# Reading a Nanobody Interface with a Bacterial UPF0213 Protein

The target is the bacterial UPF0213 protein EH105704_02_02120.

Target sequence: MNCWFLYLIRTADNRLYTGITTDTQRRLLQHQAGKGARALRGKGELTMVFTEKIGERSLALRIEYRIKQLPKQEKERLVAGEVALTDLFADLPAPAIRND

Its site combines strand residues with neighbouring helices and loops. The binder is a nanobody, numbered sequentially along its chain.

Starting binder: EVQLVESGGGVVQPGGSLRLSCAASGFTFSDYAMYWYRQAAGIERELIASINYRGYTRYVDSVKGRFTISRDNSENTMYLQMNSLRAEDTGLYYCAKLANPYANGFYLSLSEFDVWGQGTLVTVSS

Computed backbone of the complex, before any changes:
Amino acid sequence: MNCWFLYLIRTADNRLYTGITTDTQRRLLQHQAGKGARALRGKGELTMVFTEKIGERSLALRIEYRIKQLPKQEKERLVAGEVALTDLFADLPAPAIRND
Amino acid sequence: EVQLVESGGGVVQPGGSLRLSCAASGFTFSDYAMYWYRQAAGIERELIASINYRGYTRYVDSVKGRFTISRDNSENTMYLQMNSLRAEDTGLYYCAKLANPYANGFYLSLSEFDVWGQGTLVTVSS
Repeated sequence: MNCWFLYLIRTADNRLYTGITTDTQRRLLQHQAGKGARALRGKGELTMVFTEKIGERSLALRIEYRIKQLPKQEKERLVAGEVALTDLFADLPAPAIRND
Repeated sequence: EVQLVESGGGVVQPGGSLRLSCAASGFTFSDYAMYWYRQAAGIERELIASINYRGYTRYVDSVKGRFTISRDNSENTMYLQMNSLRAEDTGLYYCAKLANPYANGFYLSLSEFDVWGQGTLVTVSS
């Protein structure tokens, strides 16, 4: 039912954290309040630098797993927009654009 | 105050061209990814194209090869060059900015955008 998004958060010490959620604004607030991932607690200011609609949870989980395995340099290319998710993972379908 | 103002819409024959502009004010334009959406009557807004703060562009398949997004940071303006226009391109065209600077993405929730323009109407009729 809910559409899942991939996101990347940059920490104050310039690390990138990869996650998925159905609500990117709520998830960022949870992380900022220390109620999210342990890896992000005490990391200073958090900036959501990338979000992209994926669709179904199972696909979002597979993409999350693959993105987490990328070297930081490749995550930076994705965040910068130099490459798209579909460039990195040619088997990814375009997400459903319908909102109902 | 933050404003986006679209212009350049009009009536054009199929196969024709139009160039849309989105004039920005009230924020540091060069720090933000910018987006074009369109809305046909009775339909939700449809993503068309984006250009991020580093100048990288993306397009939906239906406009790829026909539309070109660009930006001029010195003029605080984004453009959409639309060639080979079709009847299905008819609609109200909006520009939008992401709420967060230095953020990127293409297929986004509409809630990610904090400012929208008023729209400029494009009519493609035979």

The binder's CDR3 makes backbone hydrogen bonds along the target strand from V49 to K53, while CDR2 meets target A80 to A84 and reaches E52. All structures and binding outcomes here are computed, and none is measured. Each variant is built on, and compared with, the best design so far, called the incumbent.

## Y102F

Problem: I'm tempted to drop Y102F. Would that mean missing a better binder?

Solution: No, predicted binding is about the same, so the incumbent stays. Either ring at this CDR3 position only grazes target V49, suggesting that the hydroxyl contributes little.

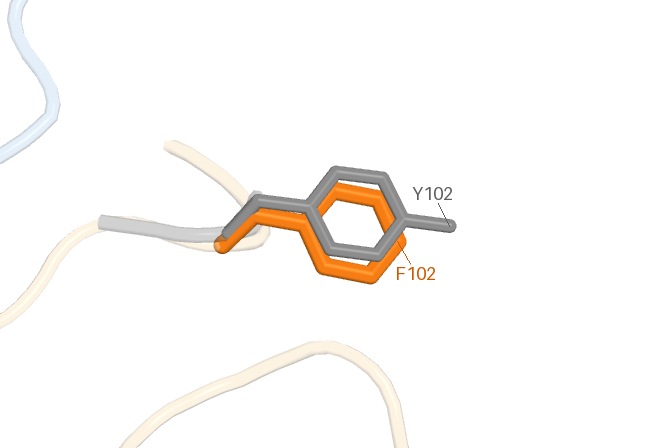
Y102F, with the old side chain gray and the new orange; target residues, blue in close-ups, are too distant to appear here. The close-ups each come from a single predicted structure, whose polar contacts are dashed; the discussion ignores those that don't recur across predictions.

## N104T

Problem: Is binding preserved in the N104T variant?

Solution: Preserved and improved, by prediction, making this the incumbent. The CDR3 residue keeps its backbone pairing with target V49 and T51 and its hydrogen bond to the V79 backbone. Threonine adds a bond to the V49 backbone and packs against V79, probably helped by its methyl group.

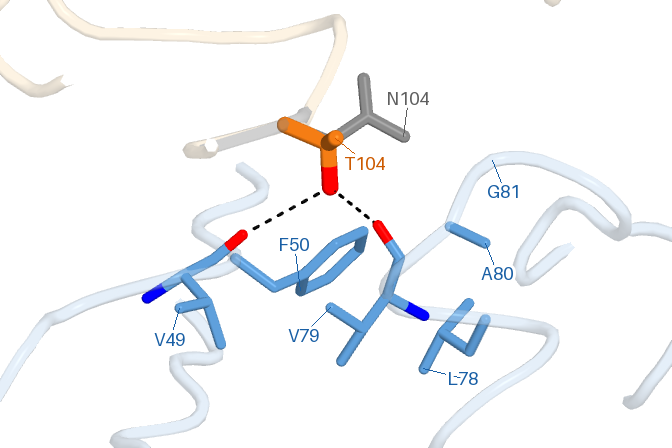
N104T near target V49, F50 and V79.

## Y107P

Problem: Does Y107P favour or disfavour binding?

Solution: It strongly disfavours predicted binding. In CDR3, Y107 rests against target E52, K53 and P95 and pairs with the K53 backbone. The variant cannot be placed reliably on the target. Proline lacks an amide hydrogen and constrains the backbone, which likely disrupts the pairing.

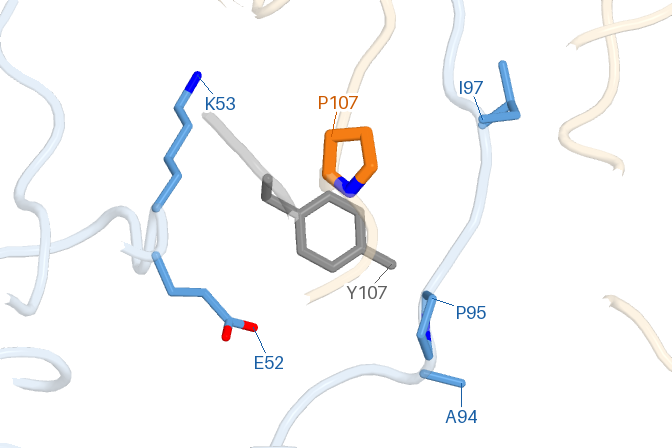
Y107P near target E52, K53, P95 and I97.

## E112L

Problem: Would you keep the E112L variant or drop it?

Solution: Drop it; modelled binding suffers greatly. This CDR3 glutamate hydrogen-bonds to target T24 and T51, whereas leucine only brushes them. A hydrocarbon side chain seems poorly suited to these polar partners.

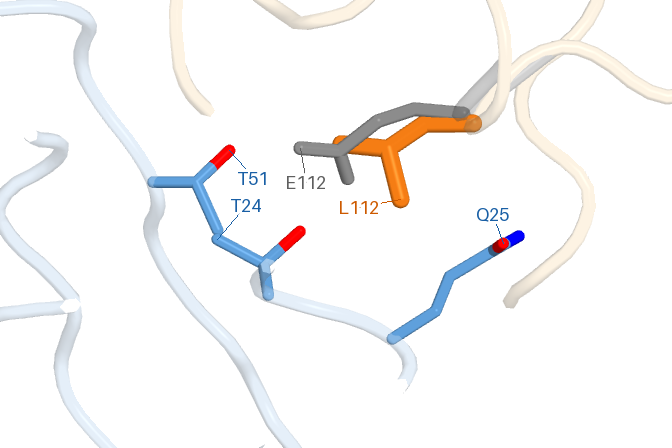
E112L near target T24, Q25 and T51.

## Y56L+L108T

Problem: If Y56L+L108T were made, would binding suffer?

Solution: Yes, it is predicted to suffer severely. In the incumbent, Y56 of CDR2 lies against target G81 and E82, and L108 of CDR3 against target T51. The variant has no dependable binding mode. Both mutations remove packing surface, but their effects cannot be separated.

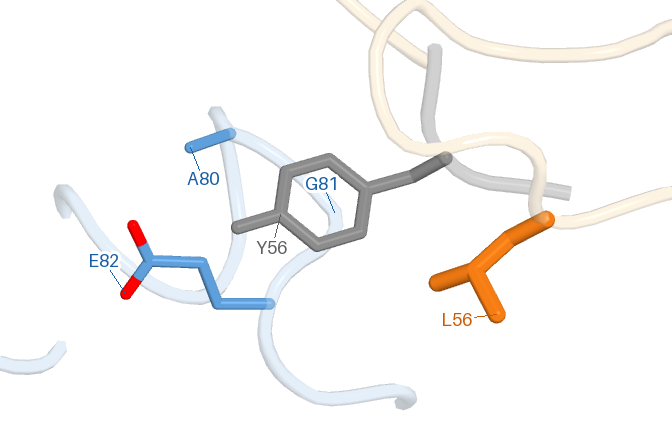
Y56L near target A80, G81 and E82.

## Y102R+L108V

Problem: If you tried Y102R+L108V, what would you anticipate?

Solution: An improvement in computed binding, and both mutations carry forward. Arginine, like tyrosine, hardly reaches target V49. Valine trades leucine's packing on target T51 for glancing contact with F5 and T51, while binder S111 gains a backbone hydrogen bond to target Q25. The loop may settle differently, though neither mutation can claim the credit alone.

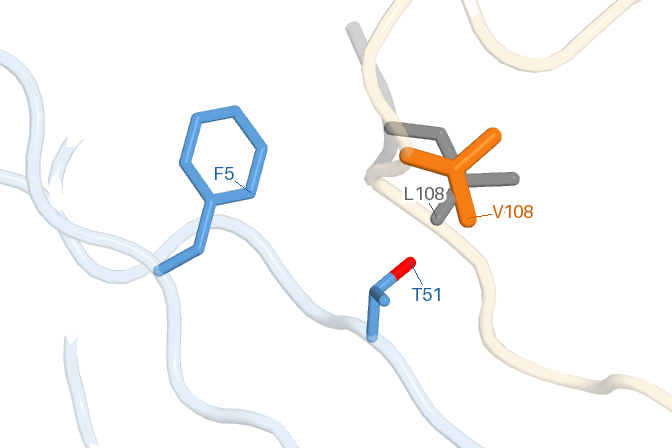
L108V near target F5 and T51.

## G105Q

Problem: Would leaving G105Q off the panel mean missing a better binder?

Solution: No, drop it; predicted binding declines sharply. In CDR3, G105 lightly touches target F50, T51 and E52, and glutamine leaves the binder's placement uncertain. There may be no room for a side chain so close to the strand.

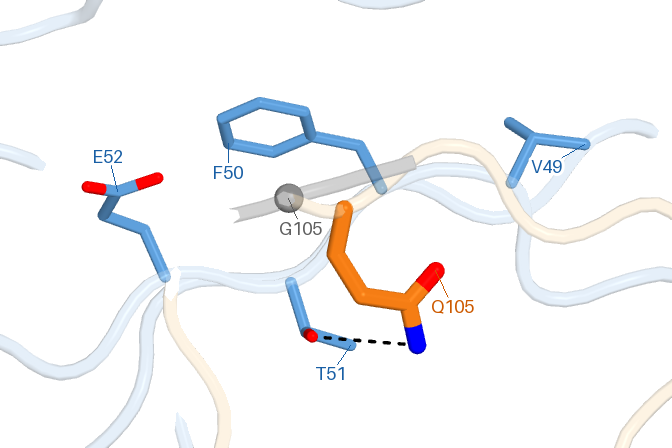
G105Q beside target V49 to E52.

## R58K

Problem: Does R58K preserve binding?

Solution: No, modelled binding is reduced. This CDR2 arginine forms a salt bridge with target E52. Lysine keeps the packing against target A84 but hydrogen-bonds to the G81 backbone instead. Positive charge alone seems insufficient, perhaps because the bridge needs arginine's reach and broad tip.

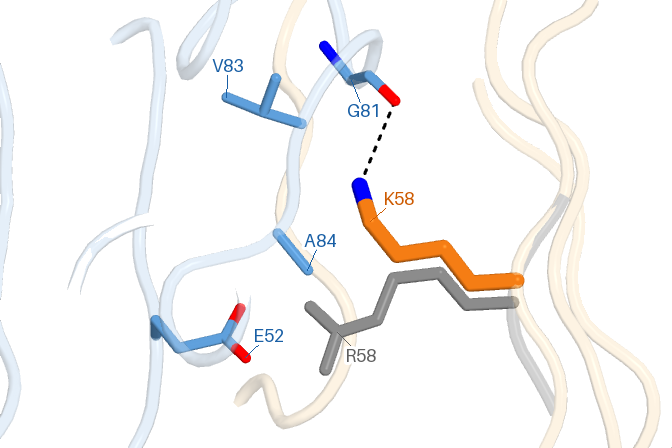
R58K near target E52, G81 and A84.

## E112Q

Problem: Is E112Q favourable or unfavourable for binding?

Solution: Neither, by prediction, so the incumbent keeps glutamate. Glutamine loses the hydrogen bond to target T24 but still bonds to and packs against T51. Set beside E112L, this suggests that hydrogen bonding matters more here than charge.

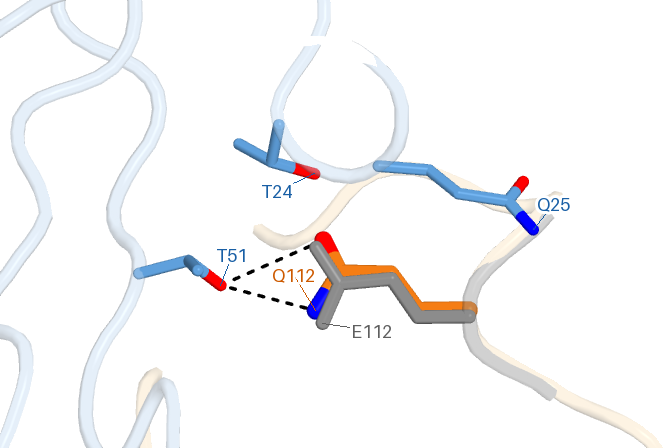
E112Q near target T24, Q25 and T51.

## R58I+L110F

Problem: Should we keep R58I+L110F or drop it?

Solution: Drop it; computed binding is far poorer. Isoleucine holds no stable contact, giving up the salt bridge to target E52 and the packing on A84. In CDR3, L110 skims target N99, and phenylalanine merely skims N99 and D100. Binder E112 also loses its hold on target T51. The missing bridge is a plausible cause, though this pair does not isolate it.

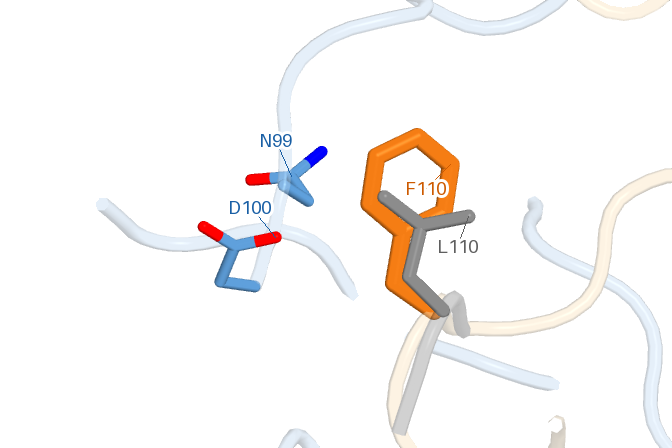
L110F near target N99 and D100.

## V108A

Problem: Would binding suffer with V108A?

Solution: Yes, it is expected to suffer, so valine stays. Both side chains make only faint contact with target F5 and T51, so the contacts do not explain the decline.

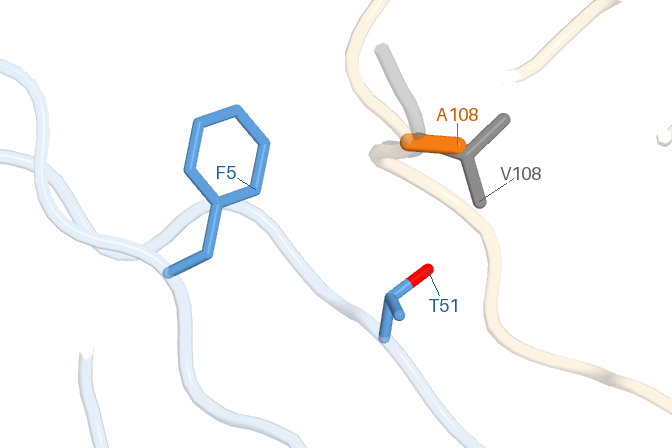
V108A near target F5 and T51.

## G105H

Problem: What outcome would you anticipate from G105H?

Solution: A large predicted decline. Glycine's light contact with target F50, T51 and E52 gives way to a complex that cannot be modelled with confidence. As with glutamine, crowding or the loss of glycine's backbone freedom could be responsible.

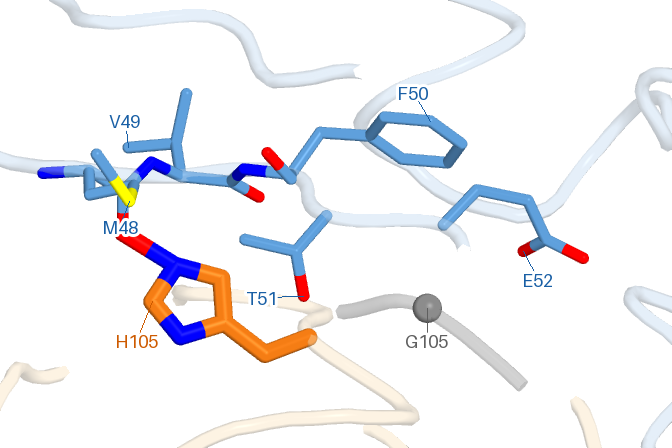
G105H beside target M48 to E52.

## N100F+T104L

Problem: Suppose I drop N100F+T104L. Am I missing a better binder?

Solution: No, predicted binding falls steeply. In CDR3, N100 only grazes target M48, while T104 hydrogen-bonds to the backbones of target V49, T51 and V79. No reliable arrangement emerges for the variant. Leucine is bulkier than threonine and lacks its hydroxyl, which may spoil the fit, but phenylalanine could also contribute.

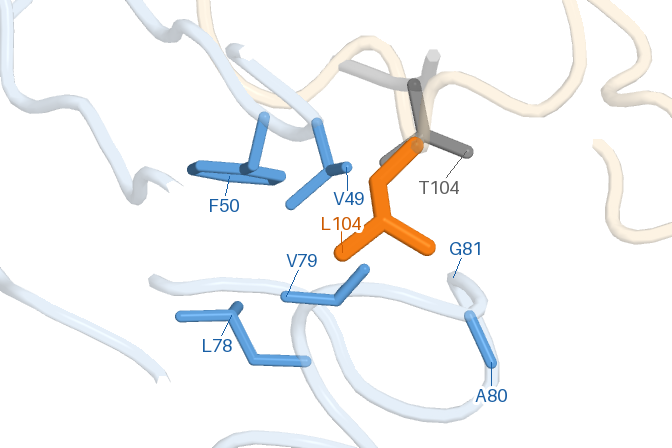
T104L laid onto the earlier design's pose, near target V49, F50 and V79.

## Y56K+G105K

Problem: Is binding preserved with Y56K+G105K?

Solution: No, it is greatly reduced in the model. The mutations replace the ring lying on target G81 and E82 and the glycine beside target F50 to E52, leaving no convincing placement. The other glycine variants suggest that G105K could suffice, so we learn little about Y56K.

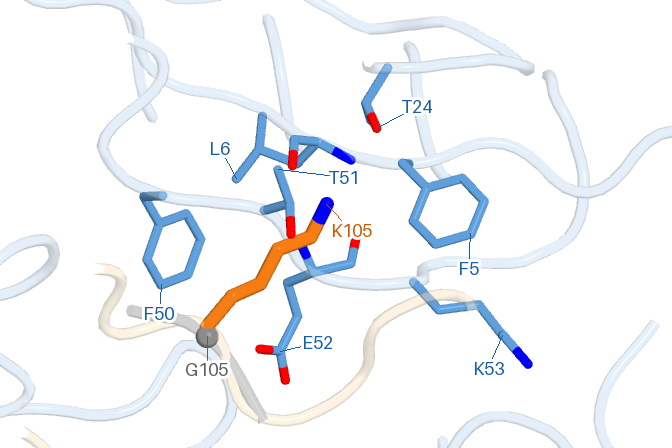
G105K laid onto the earlier design's pose, near target F5 and F50 to K53.

## R58D

Problem: Would you say R58D favours or disfavours binding?

Solution: It heavily disfavours computed binding. Arginine bridges to target E52 and rests on A84, whereas the aspartate variant finds no trustworthy pose. A short, negative side chain cannot replace that bridge and may repel E52.

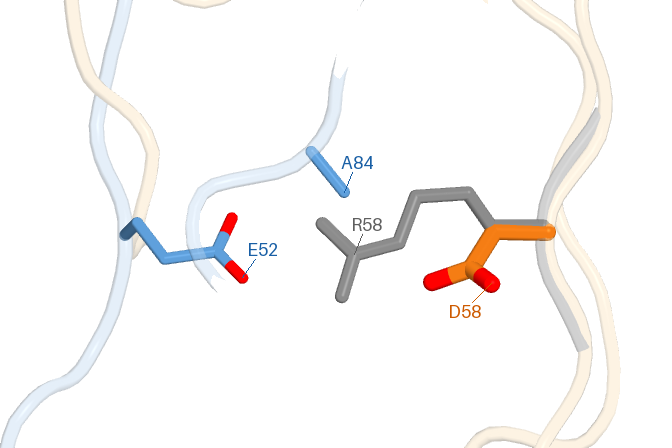
R58D laid onto the earlier design's pose, near target E52 and A84.

## N52T

Problem: Would you keep N52T or drop it?

Solution: Keep it; predicted binding improves, and it becomes the incumbent. This CDR2 residue retains its hydrogen bond to the target A80 backbone and now also packs against A80. That snugger fit may outweigh the accompanying losses: binder R54 no longer packs on A80, and binder T104 and E112 give up hydrogen bonds to target V49 and T51, respectively. The backbone pairing of T104 survives.

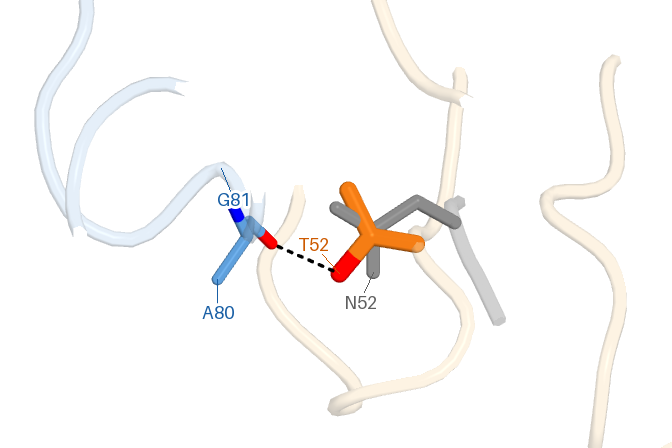
N52T near target A80 and G81.

## Y107L+V108A

Problem: If we made Y107L+V108A, would binding suffer?

Solution: No, it is predicted to hold about steady, and the incumbent stays. Leucine keeps the packing on target E52 and K53 and the K53 backbone pairing, exchanges P95 and I97 for R98, and adds a backbone hydrogen bond to E52. Alanine, like valine, scarcely meets target F5 and T51.

Elsewhere, binder R58 swaps its E52 salt bridge for a bond to the target G81 backbone, and binder N100 gains packing on target T47 and a bond to the M48 backbone. These gains may offset the losses, which would explain why V108A costs something alone while the pair does not.

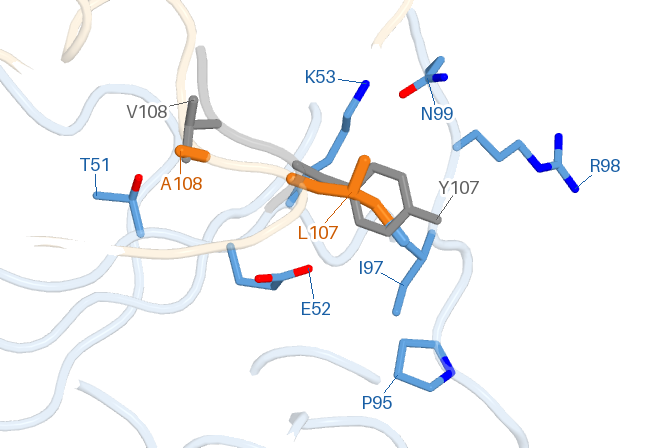
Y107L+V108A near target T51 to K53, P95, I97 and R98.

## What this target wants

The best design is N52T+Y102R+N104T+L108V, predicted to bind far better than the starting nanobody, with a confidently modelled interface.

Final binder: EVQLVESGGGVVQPGGSLRLSCAASGFTFSDYAMYWYRQAAGIERELIASITYRGYTRYVDSVKGRFTISRDNSENTMYLQMNSLRAEDTGLYYCAKLANPRATGFYVSLSEFDVWGQGTLVTVSS

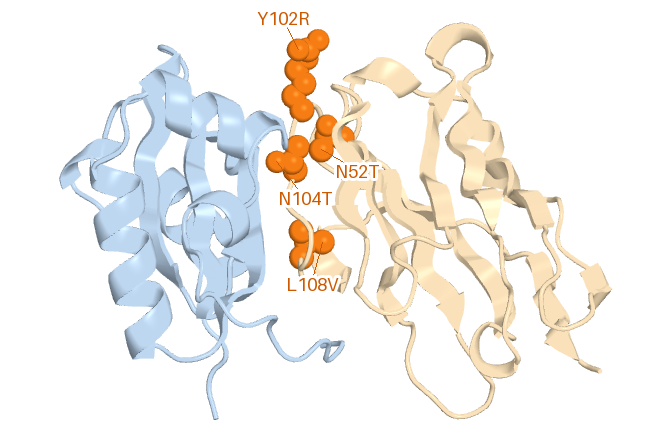
The final complex, with the target pale blue, the binder pale orange and the mutated side chains as orange spheres.

The predictions favour a CDR3 that pairs its backbone with target V49, T51 and K53. On the binder, that means compact, polar threonine at 104, glycine at 105, and a residue at 107 that can both pack and pair: tyrosine, or leucine when accompanied by V108A. Position 112 suits a hydrogen-bonding side chain, either glutamate or glutamine. R102 and V108 are favoured together despite little direct contact.

In CDR2, the predictions favour threonine at 52 against target A80 and arginine at 58 facing target E52. Binder Y56 covers target A80 to E82, although no variant tests it alone.

They argue against large side chains at 105, proline at 107, leucine at 112, alanine alone at 108, and replacing R58, even with lysine.